Tuning a minibinder against an antibiotic biosynthesis monooxygenase

The target is an antibiotic biosynthesis monooxygenase from Actinomycetes.

Target sequence: MSVVVVATLTPQPGKLQQILDAFALVAPKVHDEPGCELYAAHRSANHVVIIERWSEAADLAAHAAGTPMTQLNALLRGLQSEPTDVTVLENVPFGDPLKGTIQ

Starting binder: SLPLSAAEIEDNLQFIRTMRPIVDFVAGRDDPELMRQLKDIAAGFAEQLRANADAYAEYPDEYDFFLALLSYGDD

The predicted pose of the binder on its target:
């Protein structure tokens, strides 16, 4: 069963773009990982948010242990004011199957 | 196993912190086979974590969670 992830990164002052640059490098590698269905970076004024979908929880766990994540951790070192906040979710589709599901 | 650098400790903590919500999600669904798969993925870190327990003295919640995961299904 697929799982949805919301990962929120809080930059140190002035570090938001450097976090985005790290994801620009690593996201294509994450897209090639088994079970990756969505790995999409978003930003607000104060946060970077990655919205993800993985074909099953074991694929997400393998990603957490994988080489792209290791590279990302190295690139992110010193750029965050707190640890990444990770929420793991099941989609609850309401209404239209397309609009009620993350694309 | 070898002593861990500060960077390696930080990487391991991030892995553990990512694993916790995944494990909670799977445990809430009562899926023993999937939980075993999560344990197997975590097992690759078991020797170095146990050999470096002192490095995690300031992170007892993360350390205790990871030991509990490694022990899943054992009796």
């Amino acid at each position: 069963m697929s799982v949805v992830v919301v990962a929120t990164l809080t930059p140190q002052p002035g570090k938001l773009q450097q976090i985005l640059d790290a994801f620009a490098l690593v996201a294509p590698k994450v897209h090639d990982e088994p079970g990756c269905e969505l790995y999409a970076a978003h930003r607000s004024a104060n946060h970077v948010v990655i919205i993800e979908r993985w074909s099953e929880a074991a694929d997400l766990a393998a990603h957490a242990a994988g080489t792209p994540m290791t590279q990302l951790n190295a690139l992110l070192r010193g750029l965050q004011s707190e640890p990444t906040d990770v929420t793991v979710l099941e989609n609850v589709p309401f209404g239209d199957p397309l609009k009620g599901t993350i694309q | 196993s070898l002593p861990l650098s500060a960077a390696e400790i930080e990487d391991n903590l991030q892995f553990i912190r990512t694993m916790r919500p995944i494990v909670d999600f799977v445990a809430g669904r009562d899926d023993p086979e999937l939980m075993r798969q999560l344990k197997d993925i975590a097992a690759g870190f078991a020797e170095q974590l146990r050999a470096n327990a002192d490095a995690y003295a300031e992170y007892p919640d993360e350390y205790d969670f990871f030991l509990a995961l490694l022990s899943y299904g054992d009796d």

All structures and effects described here come from prediction, not measurement, and real binding may differ.

The first step, E10→V + L38→G, is predicted to engage the target far less strongly than the starting binder, our initial reference. The variant has no reliable pose. Valine cannot keep the salt bridge from binder E10 to target R77. L38 only grazes target A57, A58 and A61, but glycine there may destabilize the binder's second helix.

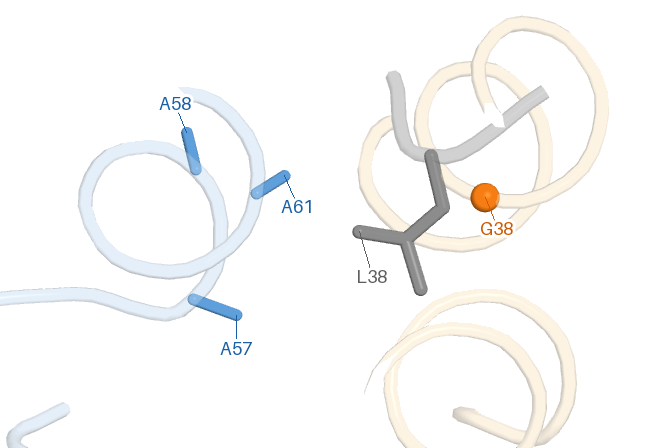
L38→G beside target A57, A58 and A61, with the old side chain in gray, the new one in orange and target residues in blue. Here and below, any dashes link polar atoms that lie close in one sampled model; the text counts only contacts that most of the models share.

Next, P21→E + F25→K + L34→R + F45→M is expected to lower affinity sharply, again with no dependable pose. In the reference, P21 rests on the target's strand residues V86 and V88, F25 covers M1, V3 and V88 through E90, and L34 and F45 meet target A58 and A65. Three new charges against such a greasy surface are a plausible cause, though none can be singled out.

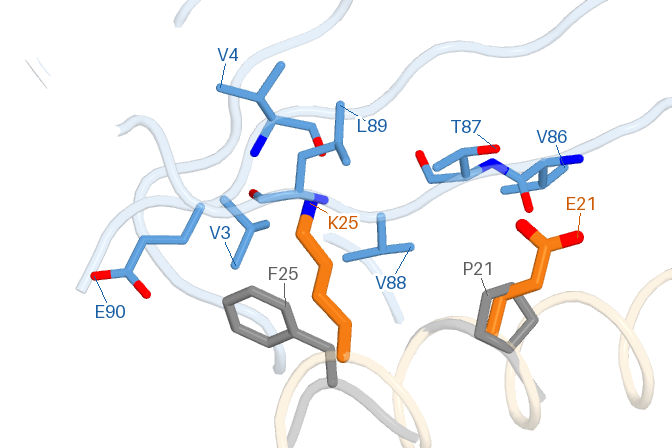
F25→K and P21→E laid onto the reference pose, near target V3 and V86 through E90.

After A7→D + F25→L, the modelled binder holds the target more tightly. On the first helix, A7 merely touched target R77, while aspartate adds a salt bridge, joining binder E10 and D11 around that positive charge. The smaller L25 keeps only target M1 and E90. Elsewhere, binder D11, I22 and I41 gain target N73, V88 and A58 respectively, while R17 loses P83 and P21 loses V86. The salt bridge is an attractive explanation, but either mutation could be responsible. This becomes the reference.

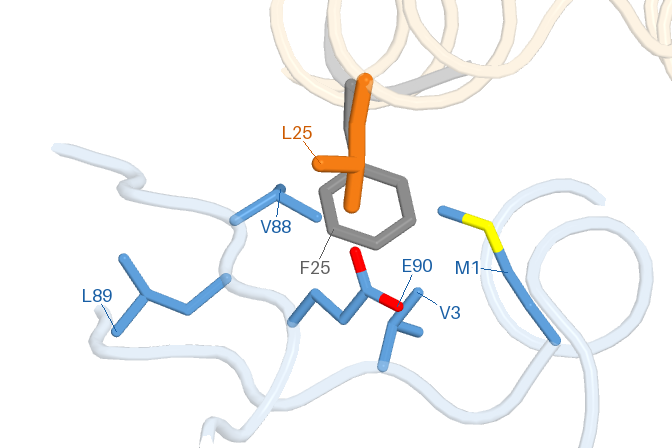
F25→L among target M1, V3, V88, L89 and E90.

For E10→G + L25→Y + Q37→N + I41→Q, the predicted interface binds much worse. G10 lets go of target R77, and the shorter N37 no longer reaches A58. Y25 trades target M1 and E90 for V3, A57 and V88, while polar Q41 keeps A61 but swaps A58 and A62 for A65. Binder Q14 gains a hydrogen bond to target T84, yet T18 and M19 come off A64 and A61. The binder seems to have shifted, at the expense of its fit on the target's alanine-rich helix.

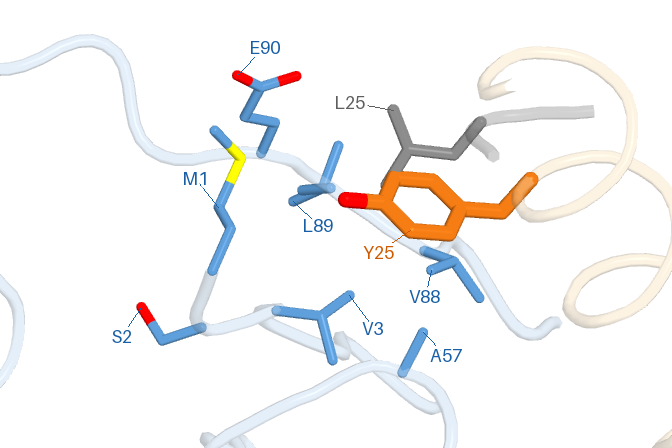
L25→Y with target M1, V3, A57 and V88 through E90.

With D11→E + L25→N, the computed binding outlook is strongly negative, and the binder finds no convincing position. Glutamate keeps the charge of D11, but its extra length may fit poorly against target N73 and R77. Asparagine puts a polar amide where leucine lay against target M1 and E90, probably a poor exchange on this largely nonpolar patch.

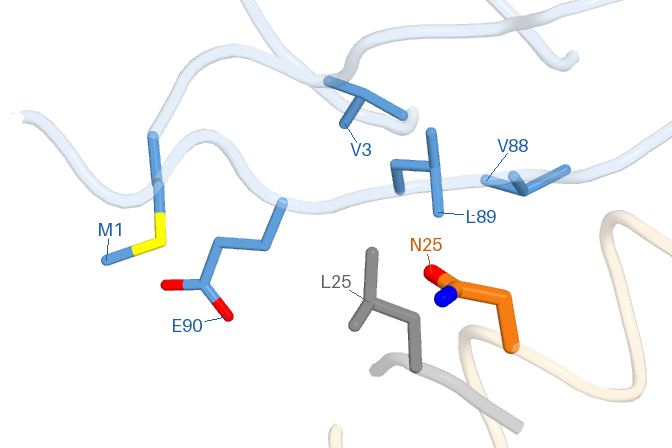
L25→N near target M1, V3, V88, L89 and E90.

The I9→V + E10→A + Y56→F variant is predicted to engage the target about as strongly as the reference, which stays in place. Binder positions 9 and 56 make no lasting contact before or after. A10 gives up the salt bridge to target R77, suggesting that it is dispensable while D7 and D11 remain.

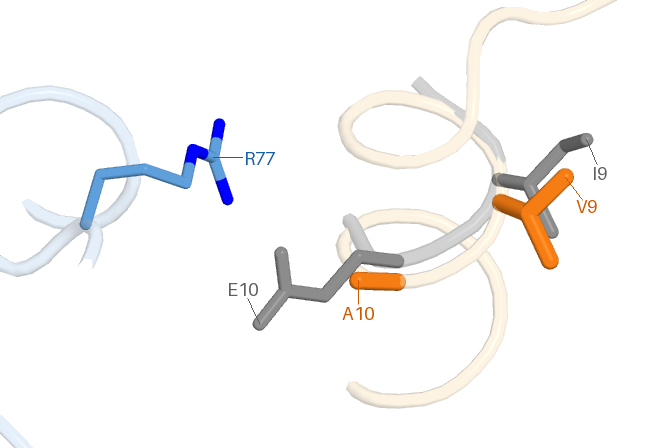
E10→A and I9→V near target R77.

A6→P + E62→D + Y63→F is expected to leave affinity intact, and is not kept. Binder position 6 sits at the start of the first helix, where proline is often tolerated, and 62 and 63 lie on the third. None has a steady contact in either version. Binder E10 stops packing against target R77, at no apparent cost.

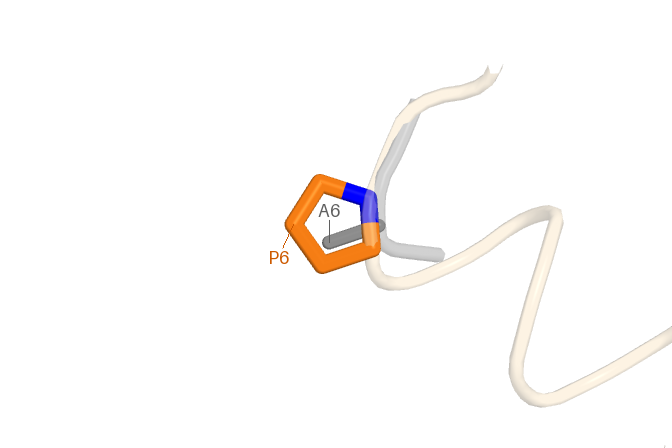
A6→P, with no target residue close enough to draw.

After E10→N + Q37→Y, the binder's predicted hold is far looser. N10 loses target R77, while Y37 touches A58 just as glutamine did. Three other contacts disappear: binder I22 with V88, L25 with M1, and L34 with A57. Since alanine was tolerated at 10, the missing salt bridge is an unlikely explanation alone. The bulky ring may disturb the fit, or asparagine may weaken the first helix.

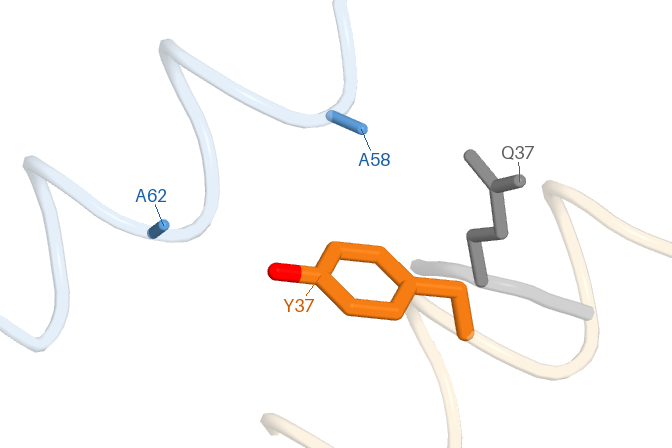
Q37→Y beside target A58 and A62.

For P21→K + Q37→K + F45→K, the modelled interface binds better. P21 touched only target V88, whereas lysine lays its long carbon chain across V86 and V88 and hydrogen bonds to the V86 backbone. Replacing a mid-helix proline may also steady the binder. K37 keeps target A58 and adds a salt bridge to E56. K45 gives up the phenylalanine's contact with A65, and binder I41 slips off A58. The two new polar bonds plausibly outweigh those losses, and all three lysines enter the reference together.

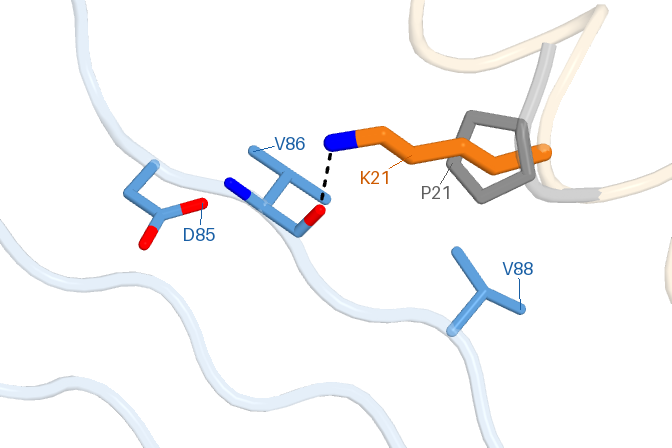
P21→K alongside target D85, V86 and V88.

With S1→N + E58→G + A68→S, the predicted outlook is neutral, so the reference stands. The first two positions lie in binder loops and the other on its third helix, and neither the old nor the new side chains stay in touch with the target.

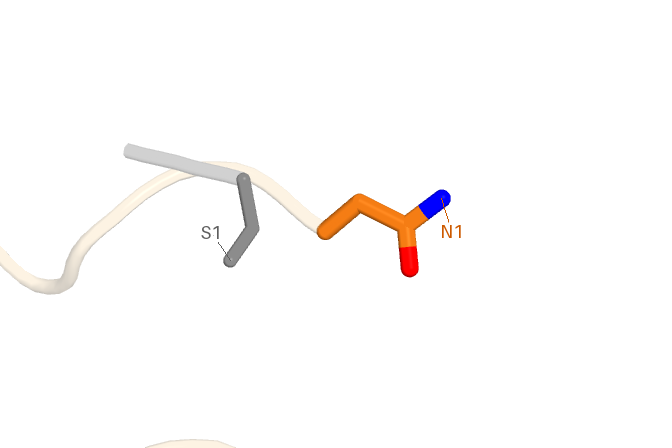
S1→N, with no target residue near enough to show.

The D7→E + F15→Y + I22→R + L38→I variant is predicted to engage the target much less strongly, and its placement is uncertain. I22→R is a natural suspect, since it puts a long, charged side chain where isoleucine nestled against target L60, A61 and V88. The subtler mutations may matter too: E7 lengthens a partner of R77, Y15 adds a hydroxyl to the ring lying on A64 and A65, and I38 brings a branched side chain close to the target helix.

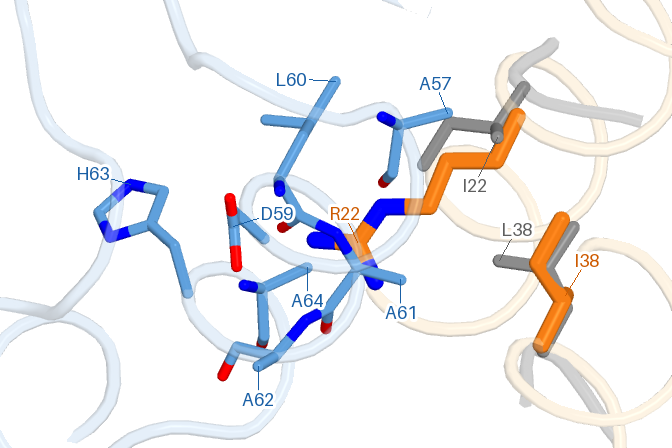
I22→R and L38→I laid onto the reference pose, by target A57, L60, A61 and A64.

E10→A + L38→F is expected to leave affinity about where it was, and is set aside. On the binder's second helix, phenylalanine sits against target A57, A58 and A61, which leucine hardly reached. Small alanines leave room for a flat ring, but with the salt bridge from E10 to target R77 also gone, the added packing brings no net gain.

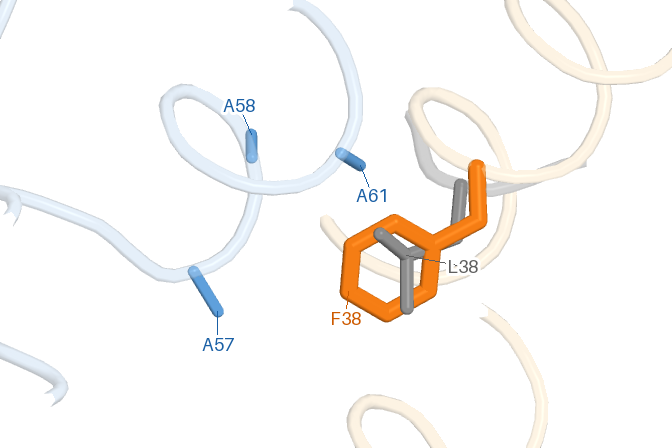
L38→F against target A57, A58 and A61.

After L38→F + D40→A + R50→L, the modelled binder holds on about as tightly as the reference, which is retained. F38 covers the same three target alanines, binder positions 40 and 50 remain out of contact, and K21 loses its packing on target V86. Even with E10 present, the ring does not guarantee an improvement.

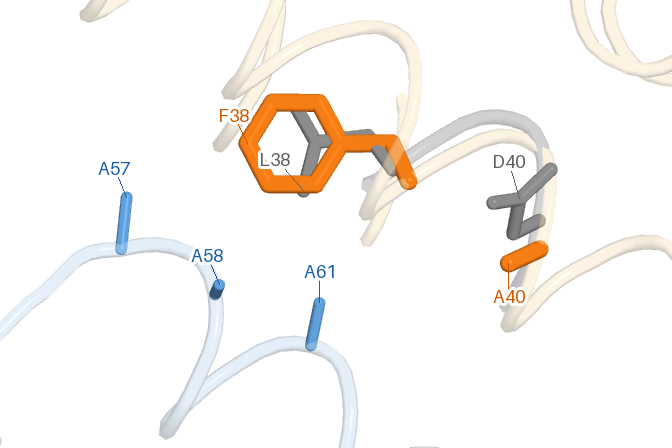
L38→F and D40→A, shown with target A57, A58 and A61.

For E10→D + M19→I + L25→I, the predicted interface binds no differently, and the mutations are dropped. I19 keeps methionine's contact with target A61, and I25 matches leucine, which by now touches M1, V88, L89 and E90. Both sites seem to accept a similar hydrophobic side chain. The shorter D10 misses target R77, and binder K37 loses its salt bridge to E56, so neither bond looks essential.

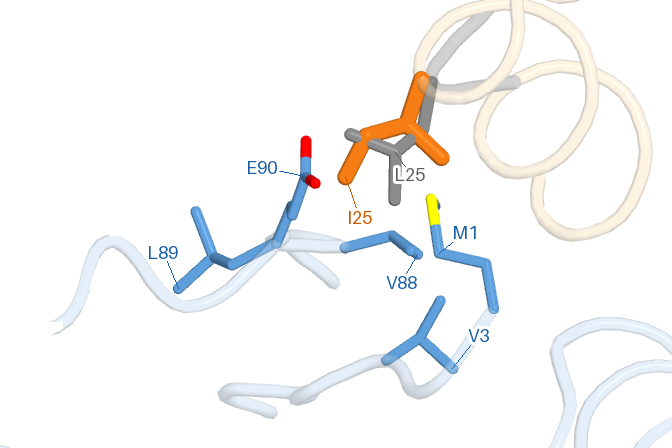
L25→I among target M1, V3, V88, L89 and E90.

With P3→K + L38→F + Q48→R + L49→I, the computed binding outlook is positive. F38 again packs against target A57, A58 and A61, and binder K45 now reaches A65. Position 3 in the opening loop and positions 48 and 49 on the second helix have no stable contacts before or after. Since L38→F appeared in two neutral variants, it cannot take sole credit, and the contacts do not fully explain the gain. All four mutations carry forward.

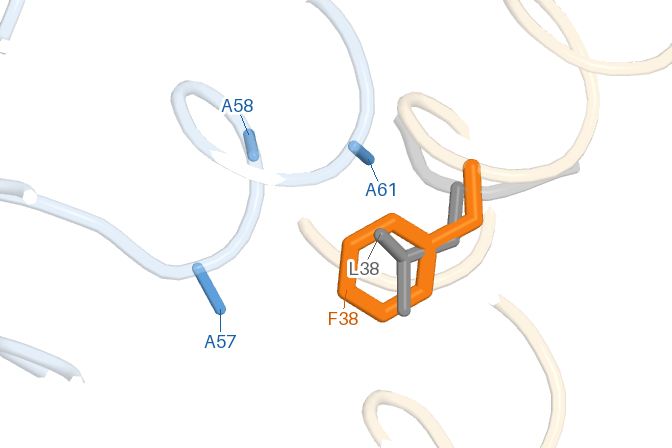
L38→F with target A57, A58 and A61.

The I22→V + R29→M + F38→E variant is predicted to engage the target less strongly than this reference. The smaller V22 keeps target L60 but loses A61 and V88, while M29 touches M1 as arginine did. E38 keeps A57 and hydrogen bonds to the backbone of A58, but no longer covers A61. Binder L34 and L25 also lose contacts, despite a few gains along the first helix. Thinner hydrophobic packing is the likely cost, and the variant is not kept.

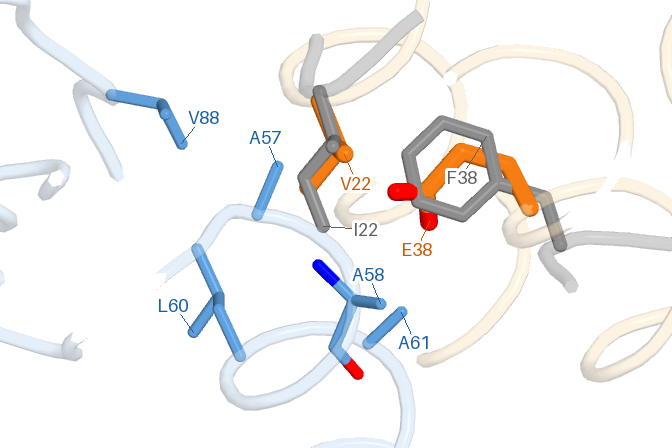
I22→V and F38→E near target A57, A58, L60, A61 and V88.

The best design combines A7→D + F25→L, then P21→K + Q37→K + F45→K, then P3→K + L38→F + Q48→R + L49→I. It is predicted to bind far better than the starting binder, with a confidently modelled interface.

Final binder: SLKLSADEIEDNLQFIRTMRKIVDLVAGRDDPELMRKFKDIAAGKAERIRANADAYAEYPDEYDFFLALLSYGDD

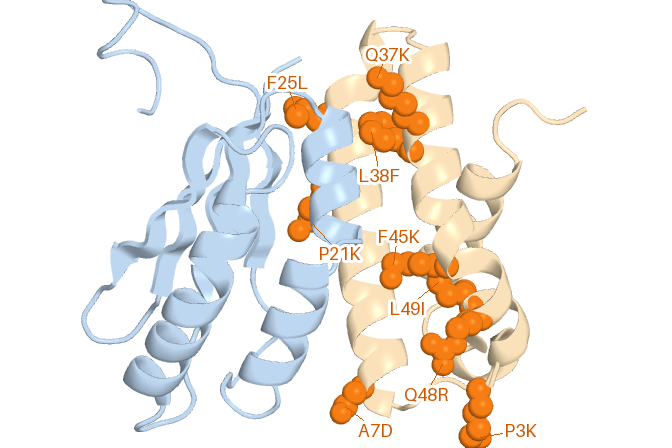
The final complex, with the target in pale blue, the binder in pale orange and side chains that differ from the start as orange spheres.

For this target, the predictions favor a hydrophobic center with charges around its edge. Binder F15, M19, I22, L34, F38 and I41 cover the target helix from A57 to A65, with I22 also reaching V88. Leucine or isoleucine suits binder position 25, against target M1 and V88 through E90. At the edges, the favored design has aspartates at 7 and 11 for target R77, lysine at 21 for V86 and its backbone, and lysine at 37 for E56. Binder E10 can give way to alanine or aspartate.

The predictions lean against charged or polar side chains at binder positions 22, 25, 38 and 41, glycine in the contacting helices, and tyrosine at 37. Each of these came with other mutations, so they are cautions about combinations and do not establish the cost of any single change.